The starting design is a 123-residue nanobody modelled against a LysR family transcriptional regulator from Gammaproteobacteria.

Target sequence: MELAQPKMVRAVAQTGSVAQAALQLHCVPSNITTRIKQLESELGTPLFIRAGRGLAISAAGEIFLDYCERILG

Starting design: QVQLQESGGGLVQAGGSLRVSCAASGRTISTYTMAWFRQAPGKEREFLAAMSWYGGTRYGDSVRGRFTISRDYAKNSVDLQLDGLRPEDTAVYYCAAQYYGPASGTEDFYRYWGQGTQVTVSS

The predicted pose of the binder on its target:
């Protein structure tokens, strides 16, 4: 697991938006989407779900970020 | 992972005020976006107010100016002050929470829900 992926998951969770996360991380939205999909494939579970026009972190995503906070923190 | 328990509901006369409270346990509310919804008999659940984990607020159009959402980190709770109450405000008031995210008015954004507290406004 690369350090960039946990930061991307956190930024999307905090903003509810890949576009806003991309602005915060100074990258293109497709880079975030690709990396998160890779991570979801590796973990075998979605980390985000659609809720209205935005994204909500899933229960698994919440657990993943708890683990990441110990690393990023 | 977070559990929510509403309190403070009751009977109040039209024009009166009431404060409903949502106590969170299991997790601190500092990383949660919290919201209030209500549902009257025979109606769909209606968004009232939300406060994002970073403090931004959003209000439903029907309650703007009458209801105020606030947080109390010491009690790990979120409150909704209900002022200028009318009989049509009679409903079950539900607290909801989601890990992070913006102040959303969409009920499917919120994973965690309380059981609700009844507010009844008499004429």

Numbering is sequential along each chain, with no antibody scheme applied. All structures and outcomes here are model predictions, untested by experiment.

CDR3 supplies most of the interface. Binder Q98 and R111 hydrogen-bond to the backbone of target I57, while Y99, Y100, D108 and F109 rest against nearby helix and strand surfaces. Binder W53 and G101 bond to the backbone of target Q14 and A13, respectively. Binder Y32 and Y112 hydrogen-bond to target E62, and R27 forms a salt bridge with target D66.

## Candidate 1: Q98V

Under the Q98V swap, interaction with the target is predicted to be strongly disfavoured. Valine cannot reproduce glutamine's hydrogen bond to the target I57 backbone and only grazes that residue, probably because it is too short. Binder D108 also loses contact with target A51.

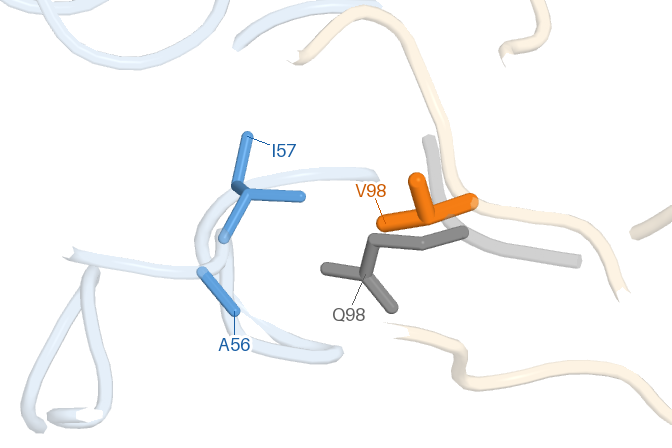
Q98V near target A56 and I57, with the old side chain gray, the new one orange and target residues blue. Throughout, dashed lines are the polar contacts of just the one model drawn; the text counts only contacts that most of the models share.

## Candidate 2: D108V

In this model, D108V leaves the binder about as good at binding as the starting design, and it is not kept. Both side chains lie against target A51, suggesting that this contact does not need a charge.

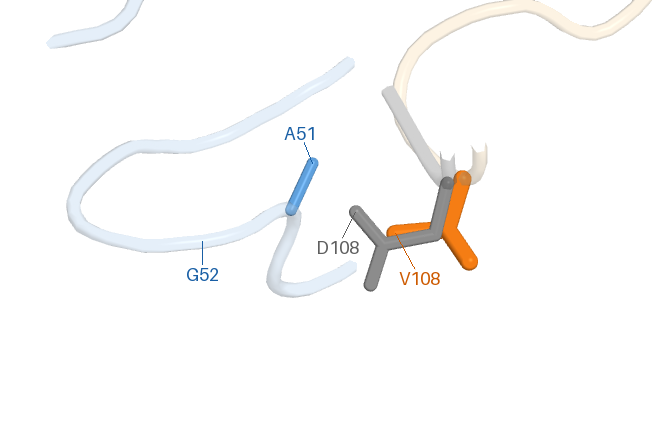
D108V near target A51 and G52.

## Candidate 3: Y32N and W53Q

After Y32N and W53Q, predicted affinity is much lower. Binder N32 loses the hydrogen bond to target E62, and Q53 merely brushes target Q14, where tryptophan both packed and bonded. New contacts from binder Y100 to target R10 and from P102 to target T15 do not appear to compensate. Either swap could be responsible.

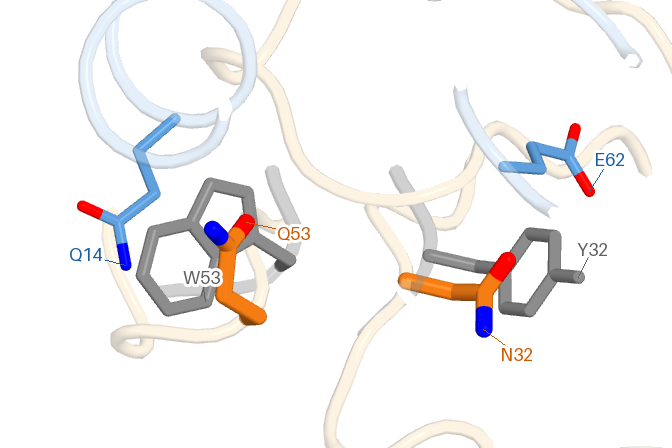
Y32N and W53Q with target Q14 and E62.

## Candidate 4: Q98F and R111Y

Per the model, Q98F with R111Y probably enhances recognition of the target. Both positions give up their bonds to the target I57 backbone. Binder F98 instead packs against target A56, while Y111 keeps arginine's contacts with target S58 and A59 and adds a hydrogen bond to E62.

Binder F109 extends over target I49, G54 and L55, although D108 leaves target A51. Broader packing along the strands may explain the gain, but neither swap can be credited alone. Both carry forward in the best design so far.

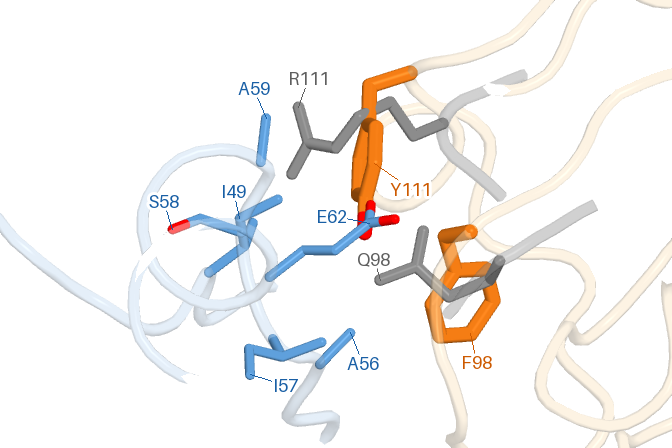
Q98F and R111Y with target I49, A56, I57, S58, A59 and E62.

## Candidate 5: W53N

The computed outcome of W53N is a large loss of binding. Tryptophan lies against target Q14 and bonds to its backbone; with asparagine, the model cannot place the binder reliably. A small amide probably lacks the reach and surface to do both jobs.

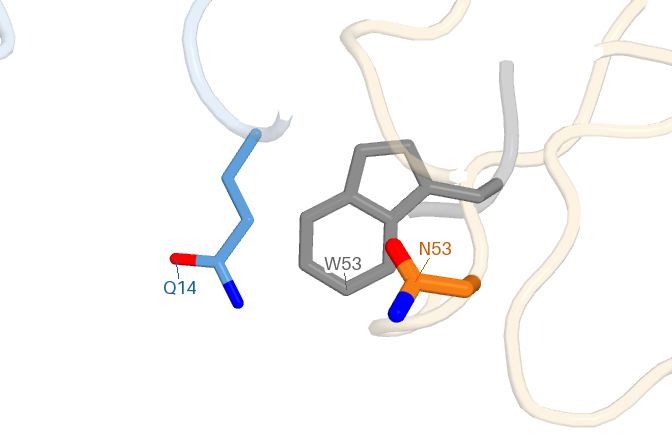
W53N beside target Q14.

## Candidate 6: Y32K

Y32K is likely a major setback for predicted binding. Binder Y32 both packs against and hydrogen-bonds to target E62. Lysine could in principle pair with that acid, yet no dependable complex emerges, suggesting that opposite charge is no substitute for the ring and hydroxyl.

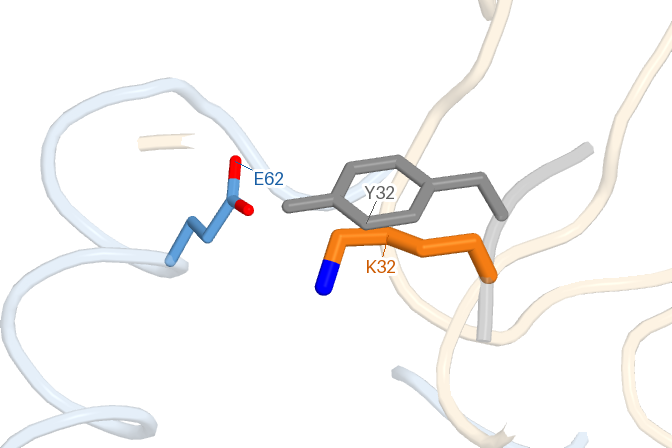
Y32K beside target E62.

## Candidate 7: F98M

With F98M, the modelled interaction is strongly disfavoured. Methionine makes only glancing contact with target A56, and binder Y111 loses both its contact with target S58 and its bond to E62. The rigid phenyl ring may support its neighbours in a way that a flexible chain cannot.

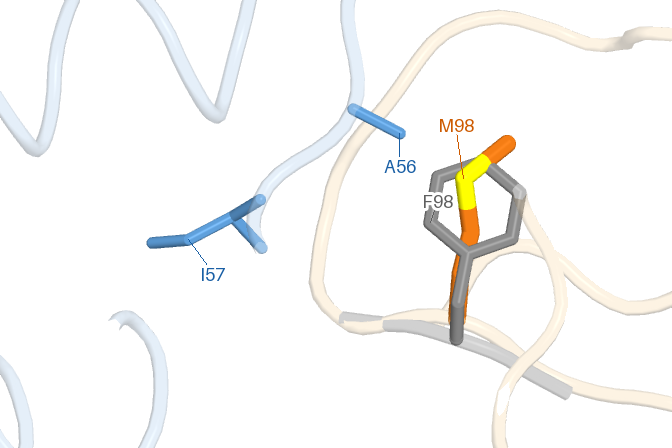
F98M near target A56 and I57.

## Candidate 8: Y100F and G101Y

In this model, Y100F with G101Y appears to leave the binder far worse at binding. Binder Y100 covers target A13 and Q14 and hydrogen-bonds to Q14, while G101 bonds backbone to backbone with A13. The candidate has no reliable placement, so the missing hydroxyl and the added bulk both remain possible causes.

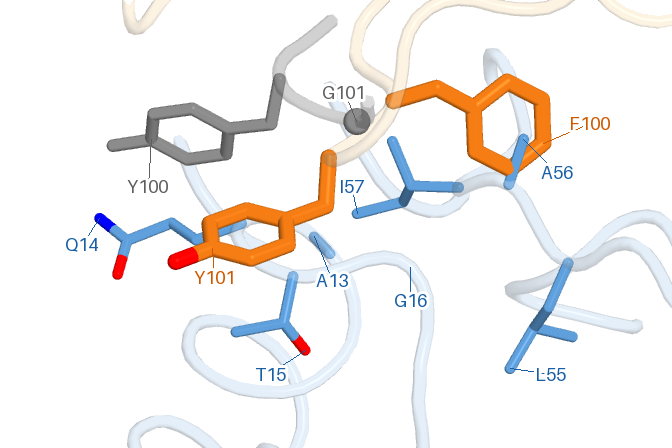
Y100F and G101Y laid onto the earlier design's pose, near target A13 to G16 and L55 to I57.

## Candidate 9: R27N and W53T

After R27N and W53T, the expected affinity falls sharply, and the binding position becomes uncertain. In the best design so far, binder R27 only skims target E62 and D66, whereas W53 is well seated on target Q14. Losing the tryptophan is the likelier cause, though this pair does not isolate it.

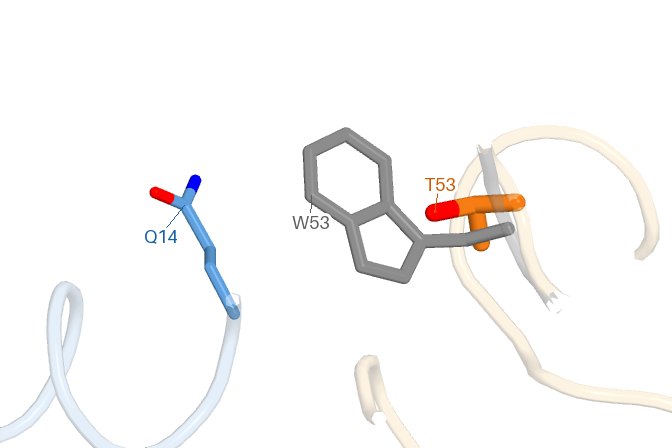
W53T laid onto the earlier design's pose, beside target Q14.

## Candidate 10: R58K and Y111R

Per the model, R58K with Y111R probably impairs recognition severely. Binder position 58 stays out of steady contact with either side chain. The restored R111 bonds to the target I57 backbone, touches A59 and forms a salt bridge with E62, but no longer packs on S58.

Binder Y32 also loses its packing against target E62, and F109 withdraws from target I49 and G54. Tyrosine at 111 may therefore help organize packing that outweighs a salt bridge, although R58K could contribute.

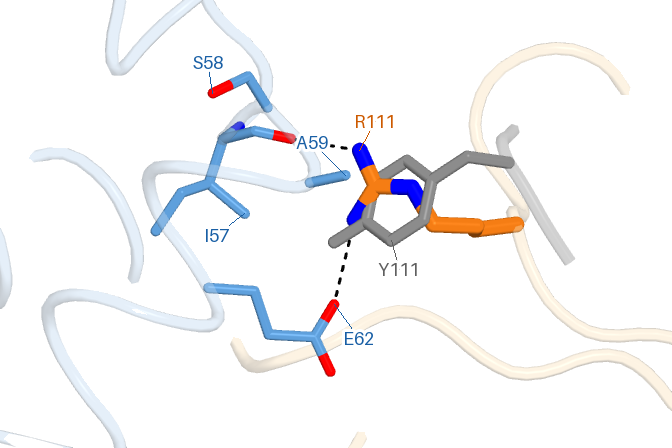
Y111R with target I57, S58, A59 and E62.

## Candidate 11: Y99N

The predicted outcome of Y99N is a steep drop in binding. Binder Y99 spans target I57 and E62, and the asparagine variant finds no convincing arrangement. A short polar side chain is presumably a poor cover for the hydrophobic I57.

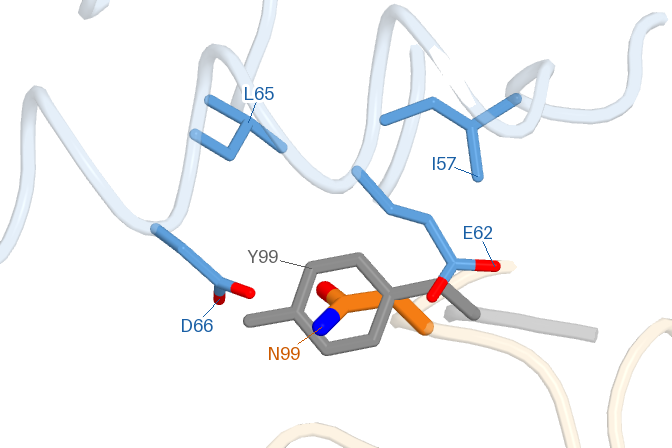
Y99N near target I57, E62, L65 and D66.

## Candidate 12: W53Y

W53Y is likely a wash for modelled binding, and tryptophan is retained. Tyrosine preserves both the packing on target Q14 and the bond to its backbone, and binder P102 gains contact with target T15. Alongside the smaller residues tried here, this suggests a need for an aromatic ring bearing a hydrogen-bond donor.

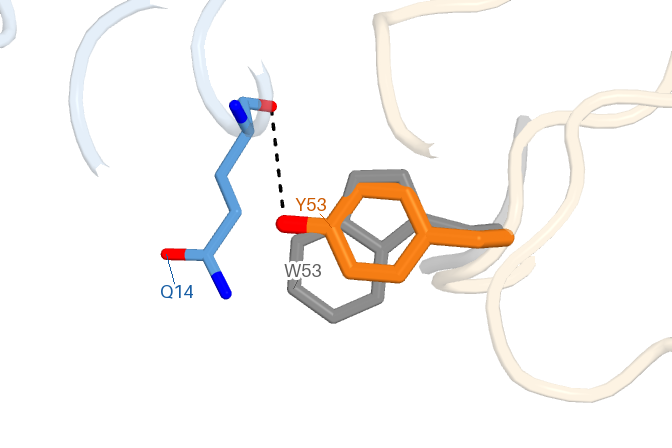
W53Y beside target Q14.

## Candidate 13: G101F

Under G101F, interaction with the target is predicted to be heavily disfavoured, with no trustworthy complex. Glycine brings the binder backbone close enough to bond with that of target A13. A phenyl side chain probably obstructs this approach or changes the loop's shape.

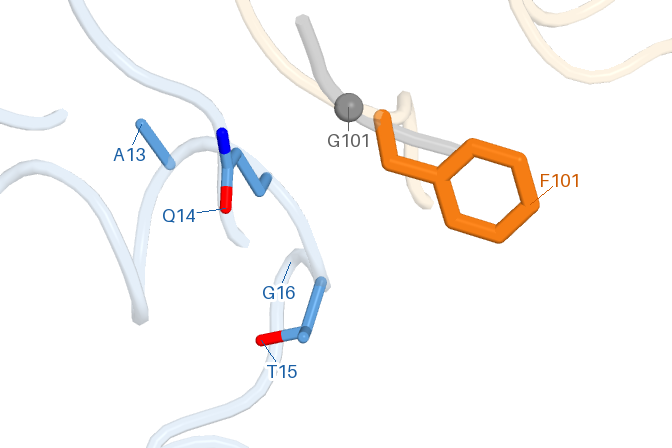
G101F laid onto the earlier design's pose, near target A13, Q14, T15 and G16.

## Candidate 14: F98I and Y112S

In this model, F98I with Y112S appears to leave the binder worse at binding. Binder I98 packs on target A56 and I57, but S112 gives up tyrosine's packing and hydrogen bond at target E62.

Elsewhere, binder Y99 and Y100 gain bonds to target E69, and Y111 meets target I57. However, binder W53 loses its bond to target Q14, and F109 leaves target I49 and G54. The interface seems to shift unfavourably, and neither swap can be singled out.

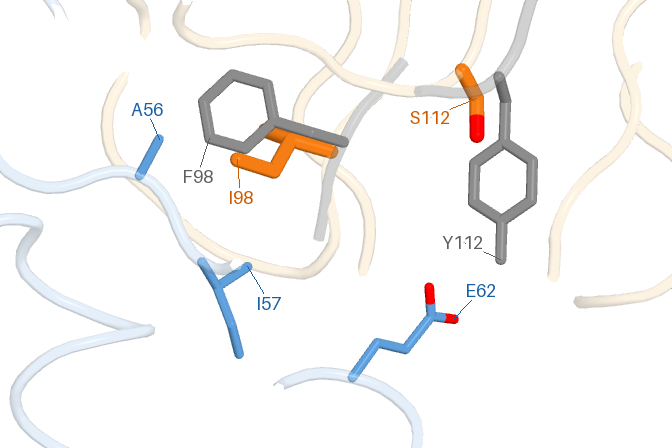
F98I and Y112S with target A56, I57 and E62.

## Candidate 15: G101N and Y111K

After G101N and Y111K, computed affinity is far lower, and the model settles on no clear placement. Asparagine may disturb binder G101's close approach to target A13, while lysine removes the ring that lies on target S58 and A59 and the hydroxyl that bonds to E62. Either change could account for the loss.

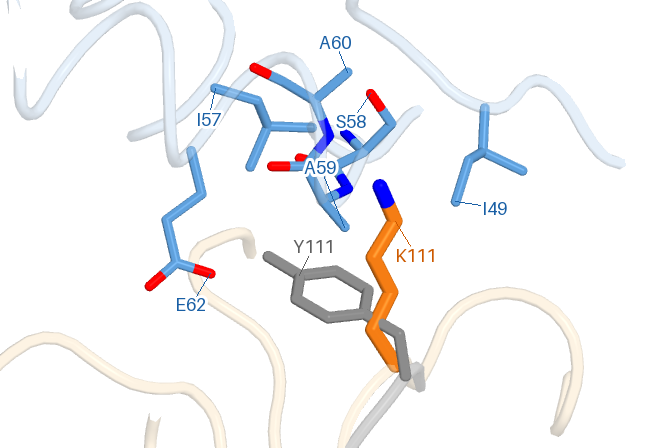
Y111K laid onto the earlier design's pose, near target I49, I57 to A60 and E62.

## Candidate 16: P102N

Per the model, P102N probably improves recognition, and the swap is kept. Binder P102 rests against target G16, whereas asparagine hydrogen-bonds to the backbone of target T15. The gain plausibly comes from this added polar link beside the bond between binder G101 and target A13.

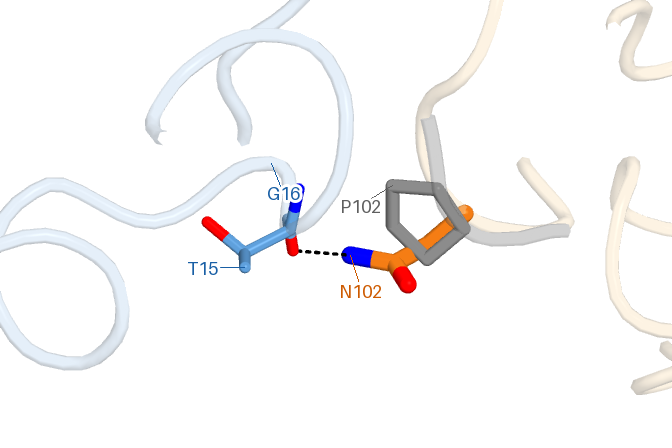
P102N near target T15 and G16.

## The final design

The best design overall carries Q98F, P102N and R111Y. It is predicted to bind better than the starting design, with a confidently modelled interface.

Final sequence: QVQLQESGGGLVQAGGSLRVSCAASGRTISTYTMAWFRQAPGKEREFLAAMSWYGGTRYGDSVRGRFTISRDYAKNSVDLQLDGLRPEDTAVYYCAAFYYGNASGTEDFYYYWGQGTQVTVSS

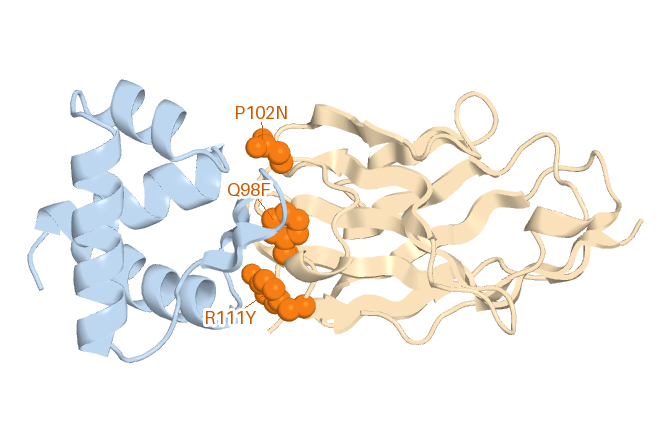
The final complex, with the target pale blue, the binder pale orange and side chains that differ from the start shown as orange spheres.

## What the target wants from a binder

Around target A13 to T15, the predictions favour close contact with the backbone: tryptophan or tyrosine at binder position 53, glycine at 101 and asparagine at 102. Binder Y100 also covers this patch, although it is never changed alone.

Along the target strands and the adjoining S58 and A59, they favour aromatic packing, with binder F98 and Y111 together and Y99 over target I57. Binder F109 spreads across the strands but is never varied, and position 108 accepts either aspartate or valine. At target E62, the favoured arrangement has tyrosines at binder 32, 111 and 112, with the evidence clearest for 32.

The predictions argue against bulk at binder 101, small polar residues at 53 or 99, and valine or methionine at 98. They also discourage trading a well-packed tyrosine near target E62 for a positive charge.